A proline in a short loop between helices marks this site, with a glutamine beside it and leucine and isoleucine side chains nearby. The target is a Myb/SANT-like DNA-binding domain-containing protein from Pleurodeles waltl, and the binder is a nanobody. All structures and changes in binding described here are predictions, not measurements.

Target sequence: MARASGERAPAFTAQELEKLVDGDLPQYTLFYGPPDQQVSAHQKKDIWRAIAKDVRTLGVHHRRSTHCRKRWEDIRRWSKKTAEAQLGMASQRGRGARRTMTPLMFRILAVAYPELDGRLRESQQT

Starting nanobody: QVQLQESGGGLVQAGGSLRLSCAASGNDFSEYSMGWYRQAPGKEREFVAAILRSLLALYADSVKGRFTISRDNAKNTVYLQMNSLKPEDTAVYYCASLIYAYWGQGTQVTVSS

Predicted complex (target, then binder):
């Protein structure tokens, strides 16, 4: 539930996002690998609690584990969409493709979407 | 690129113990979460245990209470202590980097009754 009217949690800072990604990517297979290679749902929640605790050490805001997971899922999805838009730009260039891949997005792509990462690197060499 | 070398496998009687080691090459070992997987003949490779950068240890239900994972970042090594071994633990055990699923060569563990 949102806070009292007129208050919203601040957006994740760049430092918080770095810490979030650093907390997830080193064990990506445990979350998103083949089912027999994943950990249990309870263990995933424990990992997210640990990530949230680590993010909170930055002292920016009291980020809950569910908010960290949702923000991670959003940036992962956004990274994929940004990469797809850049790969389609030769034939589908438009205003919605204005966003640029950031270094953080490239880190996510290399782990989570290696086929897109490979195609993006290949398109830049030609 | 990370290179992984498992050791410590062998033949052991049921109820016995083995300790597997996984030596990792590279300067970035402490930045990786590491894991052990196993594959029995004709089966899919399955999760056994993981140790995260934070030192949080995680185990498959089938090995919980019997196996212990640990890491020594100074030696770039991950260990799997396997106690109370059962014939169904027979498999090739693989060390893995959990970010890219880099695998070692595997070490055979055979548990006889």
């Amino acid at each position: 539930m949102a806070r009292a009217s007129g208050e919203r949690a601040p957006a994740f800072t760049a430092q918080e996002l770095e810490k979030l990604v650093d907390g997830d990517l080193p064990q990506y297979t445990l979350f998103y690998g083949p089912p027999d290679q994943q950990v249990s749902a309870h263990q995933k929640k424990d990992i997210w609690r640990a990530i949230a605790k680590d993010v909170r050490t930055l002292g920016v805001h009291h980020r809950r584990s569910t908010h960290c997971r949702k923000r991670w899922e959003d940036i992962r999805r956004w990274s994929k969409k940004t990469a797809e838009a850049q790969l389609g730009m030769a034939s589908q260039r438009g205003r919605g493709a204005r966003r640029t891949m950031t270094p953080l997005m490239f880190r996510i792509l290399a782990v989570a979407y290696p086929e897109l990462d490979g195609r993006l690197r290949e398109s830049q060499q030609t | 690129q990370v290179q992984l070398q498992e050791s410590g496998g062998g033949l052991v009687q049921a109820g016995g113990s083995l300790r597997l080691s996984c030596a990792a090459s590279g300067n970035d070992f402490s930045e990786y979460s590491m894991g052990w997987y196993r594959q029995a003949p004709g089966k899919e490779r399955e999760f056994v245990a993981a140790i995260l950068r934070s030192l949080l240890a995680l185990y498959a239900d089938s090995v919980k209470g019997r196996f212990t994972i640990s890491r020594d970042n100074a030696k770039n090594t991950v260990y799997l202590q396997m106690n109370s071994l059962k014939p169904e633990d027979t498999a090739v055990y693989y060390c893995a980097s959990l970010i890219y699923a880099y695998w070692g060569q595997g070490t055979q563990v055979t548990v006889s009754s």

Numbering runs sequentially along each chain rather than by an antibody scheme. Target residues are labelled as such, and all others belong to the binder. Each mutant is built on, and compared with, the best design so far, called the incumbent.

The first mutant combines D28T, L55G, L58F and I99L. Asp28 and Leu55 make no steady contact, Leu58 in CDR2 rests on target Gln43 and Ile47, and Ile99 in CDR3 meets target Leu25 and Val111. Predicted affinity declines from the incumbent. No reliable pose emerges, so the cause cannot be located.

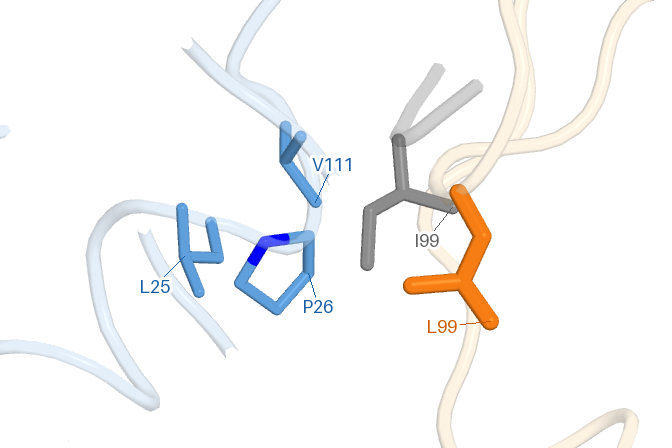
I99L, overlaid on the starting pose near target Leu25, Pro26 and Val111, with the old side chain gray, the new one orange and target residues blue. Throughout, dashed lines are the polar contacts of just the one model drawn; some don't hold up in repeat predictions, and the text doesn't count them.

R53N and Y100G replace an arginine that hydrogen-bonds to the backbone of target Asp22 and a tyrosine lying against target Ala110 and Val111. Should the binder carry both, its affinity is predicted to rise. Asn53 settles against target Pro26, while Gly100 only grazes target Thr29. Shedding bulk may let the loops seat better, though neither mutation is isolated. Both are kept.

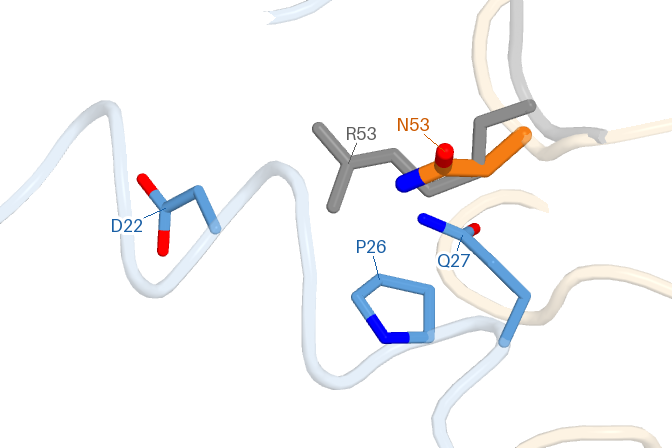
R53N with target Asp22, Pro26 and Gln27.

D28N alters a CDR1 aspartate that has no steady partner. If it is introduced, binding is expected to improve. Asn28 has no partner either, so contacts do not explain the gain; removing a negative charge may act indirectly. The mutation is kept.

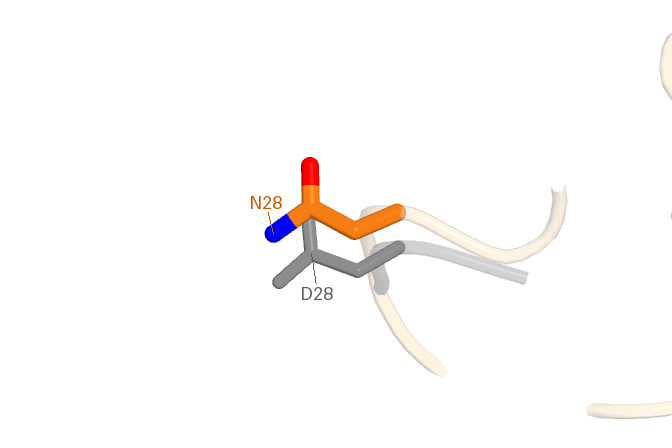
D28N, with no target residue close enough to draw.

Y59F and L98M come next. Tyr59 bonds through its backbone to target Gln43. Leu98 sits against target Gln27 and Leu30 and makes backbone hydrogen bonds with target Tyr28 and Thr29. Computed affinity decreases relative to the incumbent. Both new residues retain these contacts, but Leu58 loses target Gln43. The missing hydroxyl or the more flexible methionine could be responsible.

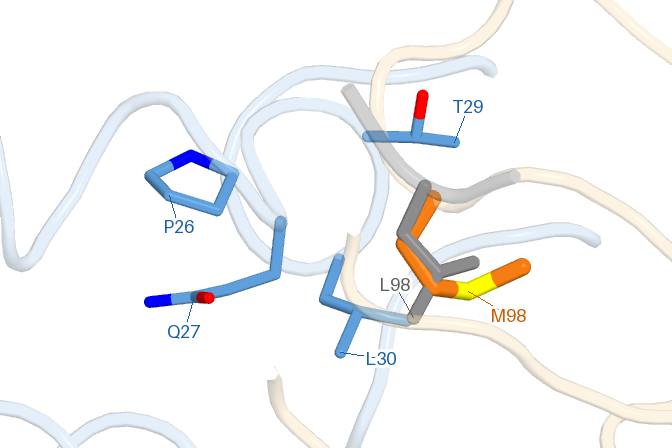
L98M with target Pro26, Gln27, Thr29 and Leu30.

L56M and I99S change a leucine touching target Ile47 and an isoleucine that now contacts target Leu25, Pro26 and Val111, with a backbone bond to that proline. This form is predicted to grip about as tightly as the incumbent. Met56 keeps target Ile47, and Ser99 keeps only the proline contacts. Phe47 gains target Gln37, while Ser33 loses its backbone bond to target Pro26. The hydrophobic bulk of Ile99 appears dispensable, but the incumbent stays.

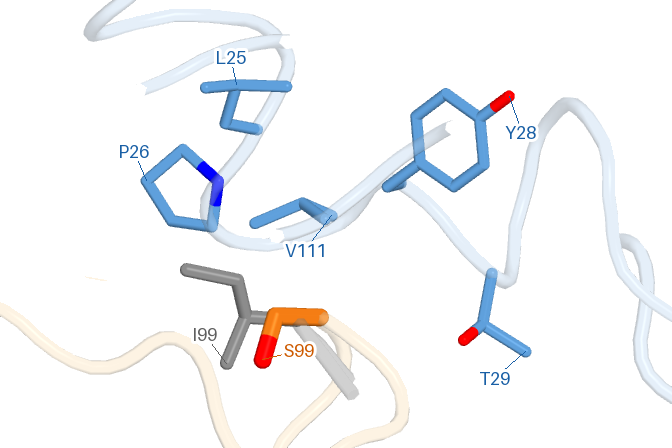
I99S with target Leu25, Pro26, Tyr28, Thr29 and Val111.

L56M and I99S return alongside A57K and A101G, which replace alanines lacking steady contacts. If tested, this mutant is expected to come out ahead of the incumbent. The previous contact changes recur, and an unfavorable approach between Glu44 and the like-charged target Asp36 is relieved. Lys57 and Gly101 make no steady contact, yet they alone distinguish this mutant from the preceding one, suggesting an indirect effect of charge or loop flexibility. All four mutations are kept.

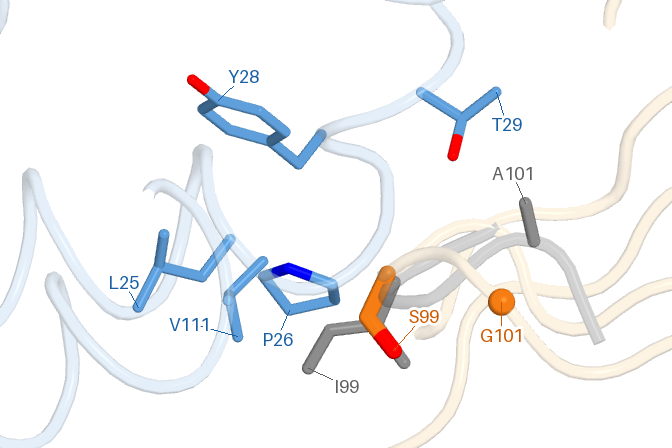
I99S and A101G with target Leu25, Pro26, Tyr28, Thr29 and Val111.

L52F enlarges the CDR2 leucine that spans target Gln27 and Ile47. Predicted affinity shows a steep decline from the incumbent. The complex has no dependable pose, and since the mutation stands alone, the space probably suits leucine's shape better than a rigid ring.

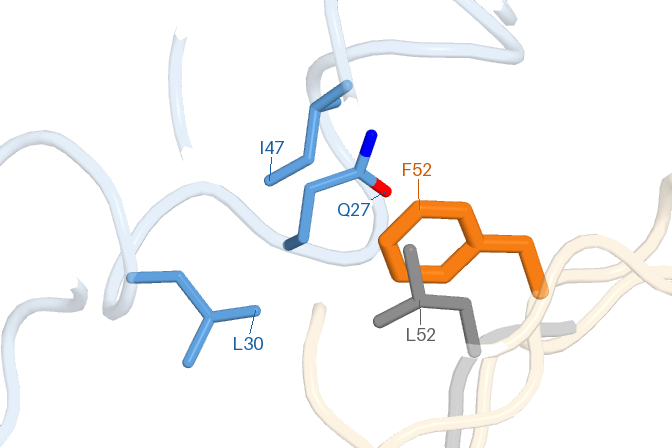
L52F with target Gln27, Leu30 and Ile47.

L52R, N53R, M56L and S99L alter both residues touching target Ile47 from positions 52 and 56, along with Asn53 and Ser99 on target Pro26. Should the binder carry them, its affinity is expected to fall sharply. The pose is uncertain. Arg53 and Leu56 were present in the starting design, so a charge at the partly nonpolar position 52 is a likelier, though unproven, cause.

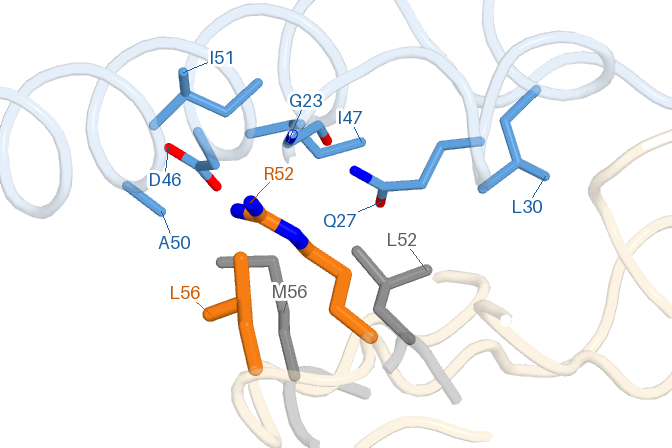
L52R and M56L with target residues including Gln27, Leu30, Asp46 and Ile47.

E31Q, S33Y, A50S and G100Q follow. Ser33 contacts target Pro26 and Gln27, hydrogen-bonding to the latter, while Glu31, Ala50 and Gly100 merely brush target Pro26, Leu30 and Thr29, respectively. If these are introduced, binding is predicted to weaken greatly. No clear arrangement is found; tyrosine may be too large for the serine's place.

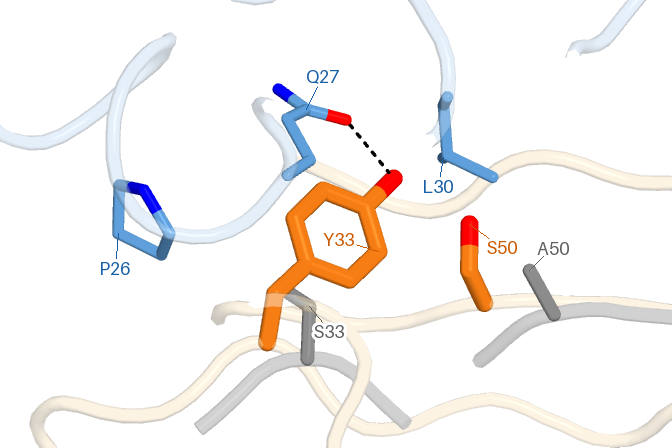
S33Y and A50S with target Pro26, Gln27 and Leu30.

E31A, L52E, L98P and S99R affect the lightly engaged Glu31 and three residues holding the stretch from target Pro26 to Leu30. Modelled affinity is much decreased relative to the incumbent, with no settled pose. Proline cannot donate a backbone hydrogen bond at 98, and glutamate would bring charge toward target Ile47; either could do harm.

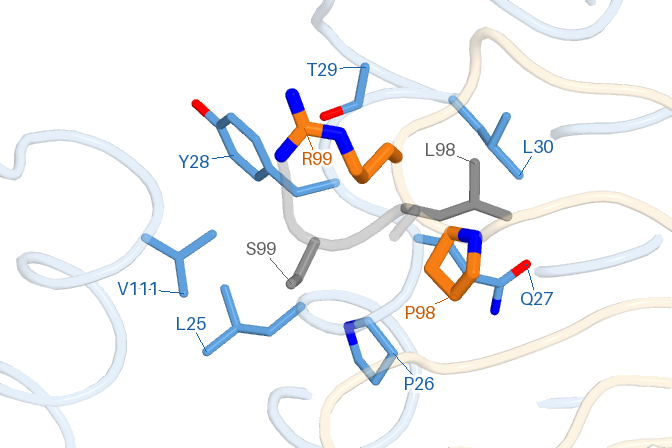
L98P and S99R with target Leu25 through Leu30 and Val111.

S99P replaces the serine whose backbone bonds to target Pro26. This form is predicted to grip far less tightly. Pro99 only skims target Pro26 and Gln27, Ser33 loses its packing against both, and Leu52 leaves target Ile47. Isoleucine and serine each supply the backbone NH that proline lacks, so that bond probably helps position the wider interface.

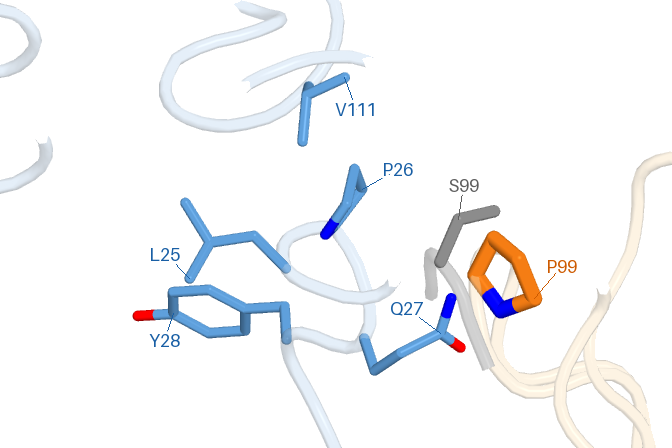
S99P with target Leu25, Pro26, Gln27, Tyr28 and Val111.

L98I swaps the leucine on target Gln27 through Leu30 for its isomer. If tested, it is expected to finish far behind the incumbent. Ile98 still touches target Gln27 and Leu30 and retains a bond to target Thr29, but the backbone-to-backbone pairing with target Tyr28 and Thr29 disappears. Tyr37 also loses its bond to target Gln37. Branching close to the main chain likely disturbs the pairing.

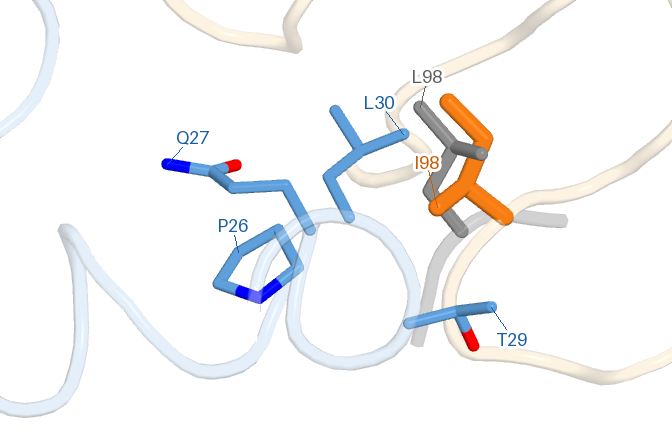
L98I with target Pro26, Gln27, Thr29 and Leu30.

L52M, M56I, L58F and L98I exchange the three CDR2 residues around target Ile47 and the leucine on target Leu30. Computed affinity drops steeply from the incumbent. No trustworthy pose results, and because L98I alone is so costly, little can be inferred about the others.

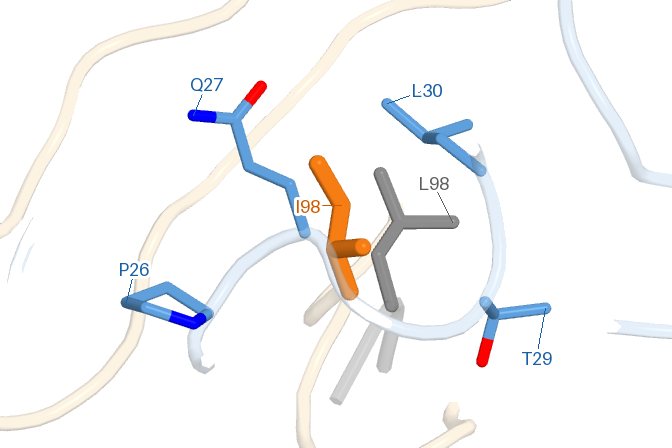
L98I in this combination, with target Pro26, Gln27, Thr29 and Leu30.

L52Y and G100H put rings in place of the leucine between target Gln27 and Ile47 and the glycine near target Thr29. Should the binder carry them, its predicted affinity falls a long way. The placement is unresolved, but the result echoes L52F and is consistent with crowding at 52.

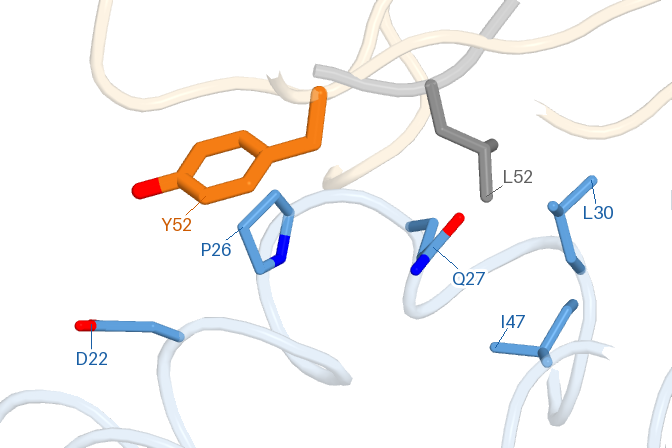
L52Y with target Asp22, Pro26, Gln27, Leu30 and Ile47.

Y59T shrinks the tyrosine whose backbone bonds to target Gln43. If it is introduced, binding is expected to weaken. Thr59 preserves the bond, so contacts do not account for the loss. Tyrosine may instead support the shape of CDR2, which would also fit the Y59F mutant.

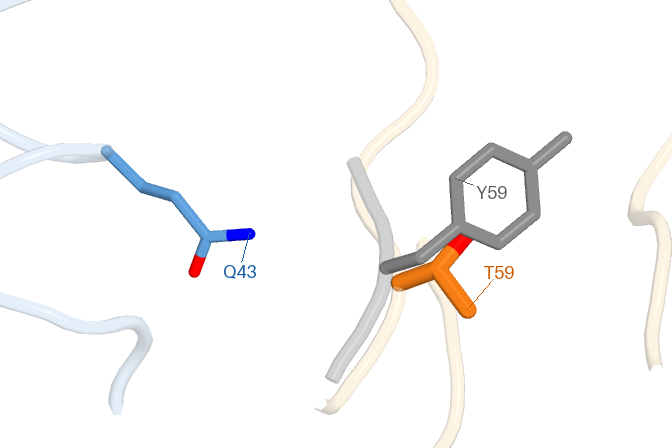
Y59T with target Gln43.

M56F and L98Y replace the methionine on target Ile47 and the leucine on target Gln27 and Leu30. Predicted affinity is greatly decreased relative to the incumbent. Phe56 shifts to target Asp46 and Ala50. Tyr98 adds side-chain contact with target Thr29 but loses the backbone pairing, and Phe47 parts from target Leu30, Asp36 and Gln37. The larger rings may pry the surfaces apart.

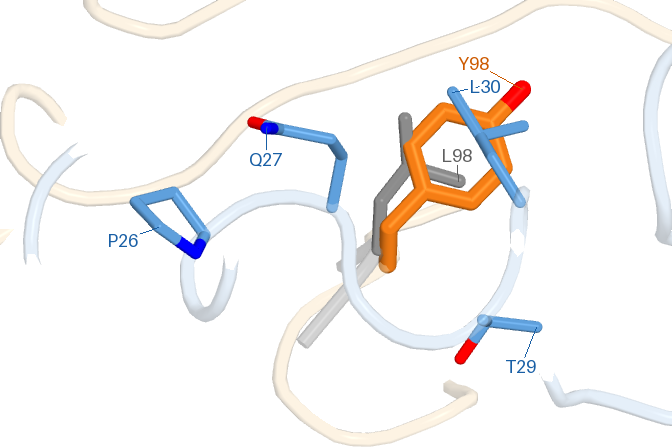
L98Y with target Pro26, Gln27, Thr29 and Leu30.

M56H, L58Y, L98Y and S99W place aromatics at two positions touching target Ile47 and two bonded to the backbone around target Pro26 and Thr29. This form is modelled to grip far less tightly. Its pose is indeterminate, and accumulated bulk is a plausible cause.

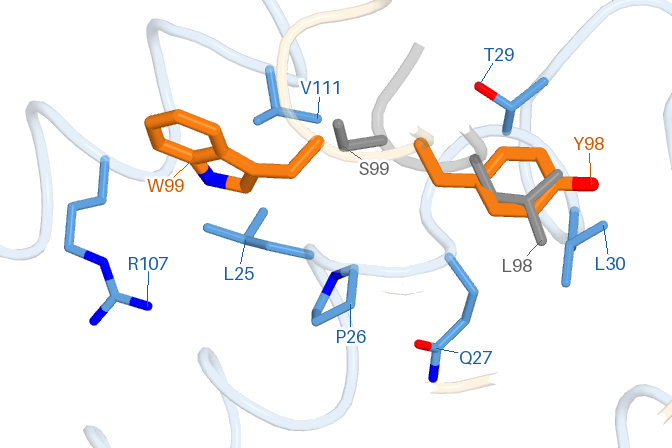
L98Y and S99W with target residues including Pro26, Leu30, Arg107 and Val111.

S33V, N53G, L58M and S99F change three polar residues around target Pro26 and the leucine on target Gln43 and Ile47. If tested, the mutant is predicted to trail far behind the incumbent. No credible pose is obtained. Valine lacks the hydroxyl that probably bonds to target Gln27, though its share of the loss is unknown.

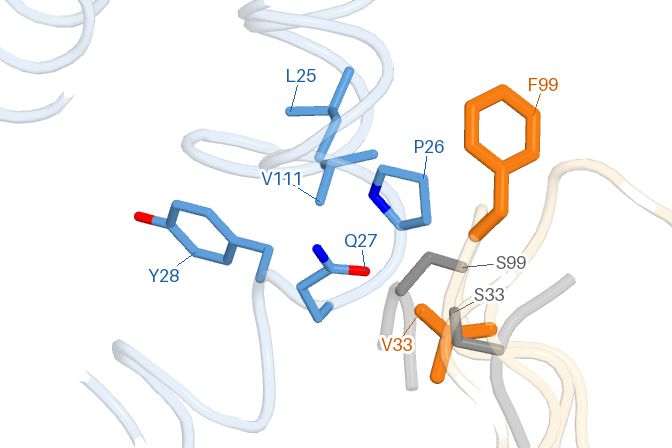
S99F and S33V with target Leu25, Pro26, Gln27, Tyr28 and Val111.

L52F and L58I alter two leucines that share target Ile47. Predicted affinity declines sharply from the incumbent, again without a reliable pose. L52F could explain this by itself, and L58I evidently does not compensate.

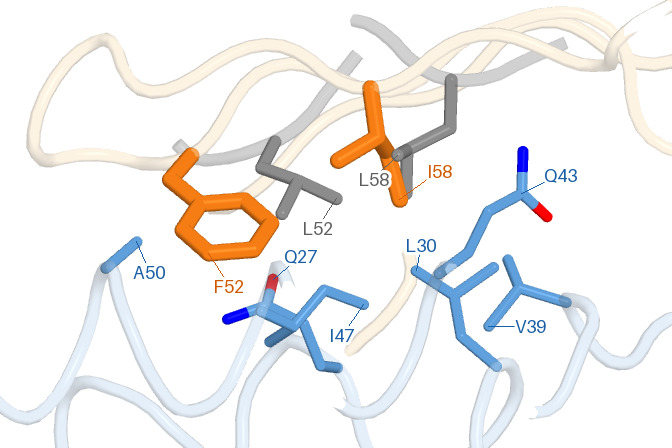
L52F and L58I with target residues including Gln27, Val39, Gln43 and Ile47.

The best design is therefore the sixth mutant, which carries D28N, R53N, L56M, A57K, I99S, Y100G and A101G. It is predicted to bind far better than the start, with moderate confidence in the modelled interface.

Final nanobody: QVQLQESGGGLVQAGGSLRLSCAASGNNFSEYSMGWYRQAPGKEREFVAAILNSLMKLYADSVKGRFTISRDNAKNTVYLQMNSLKPEDTAVYYCASLSGGYWGQGTQVTVSS

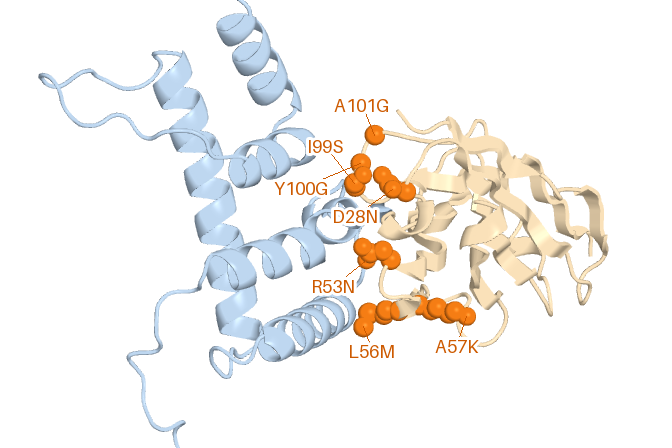
The final complex, with the target pale blue, the binder pale orange and side chains that differ from the start as orange spheres.

The predictions favor a binder that pairs its CDR3 backbone with the target stretch from Pro26 to Thr29. That calls for leucine at 98 and a residue with a backbone NH at 99, where serine suffices. Small polar residues, Ser33 and Asn53, sit against target Pro26, while Leu52, Met56 and Leu58 give target Ile47 an aliphatic surround. Tyrosine is preferred at 59, and framework residues Tyr37, Phe47 and Trp103 hold the loop around target Gln37. Away from the main contacts, the favored design has Asn28, Lys57 and glycines at 100 and 101. The clearest things to avoid are phenylalanine at 52, isoleucine at 98 and proline at 99; combinations adding aromatic bulk at the central contacts also fare poorly.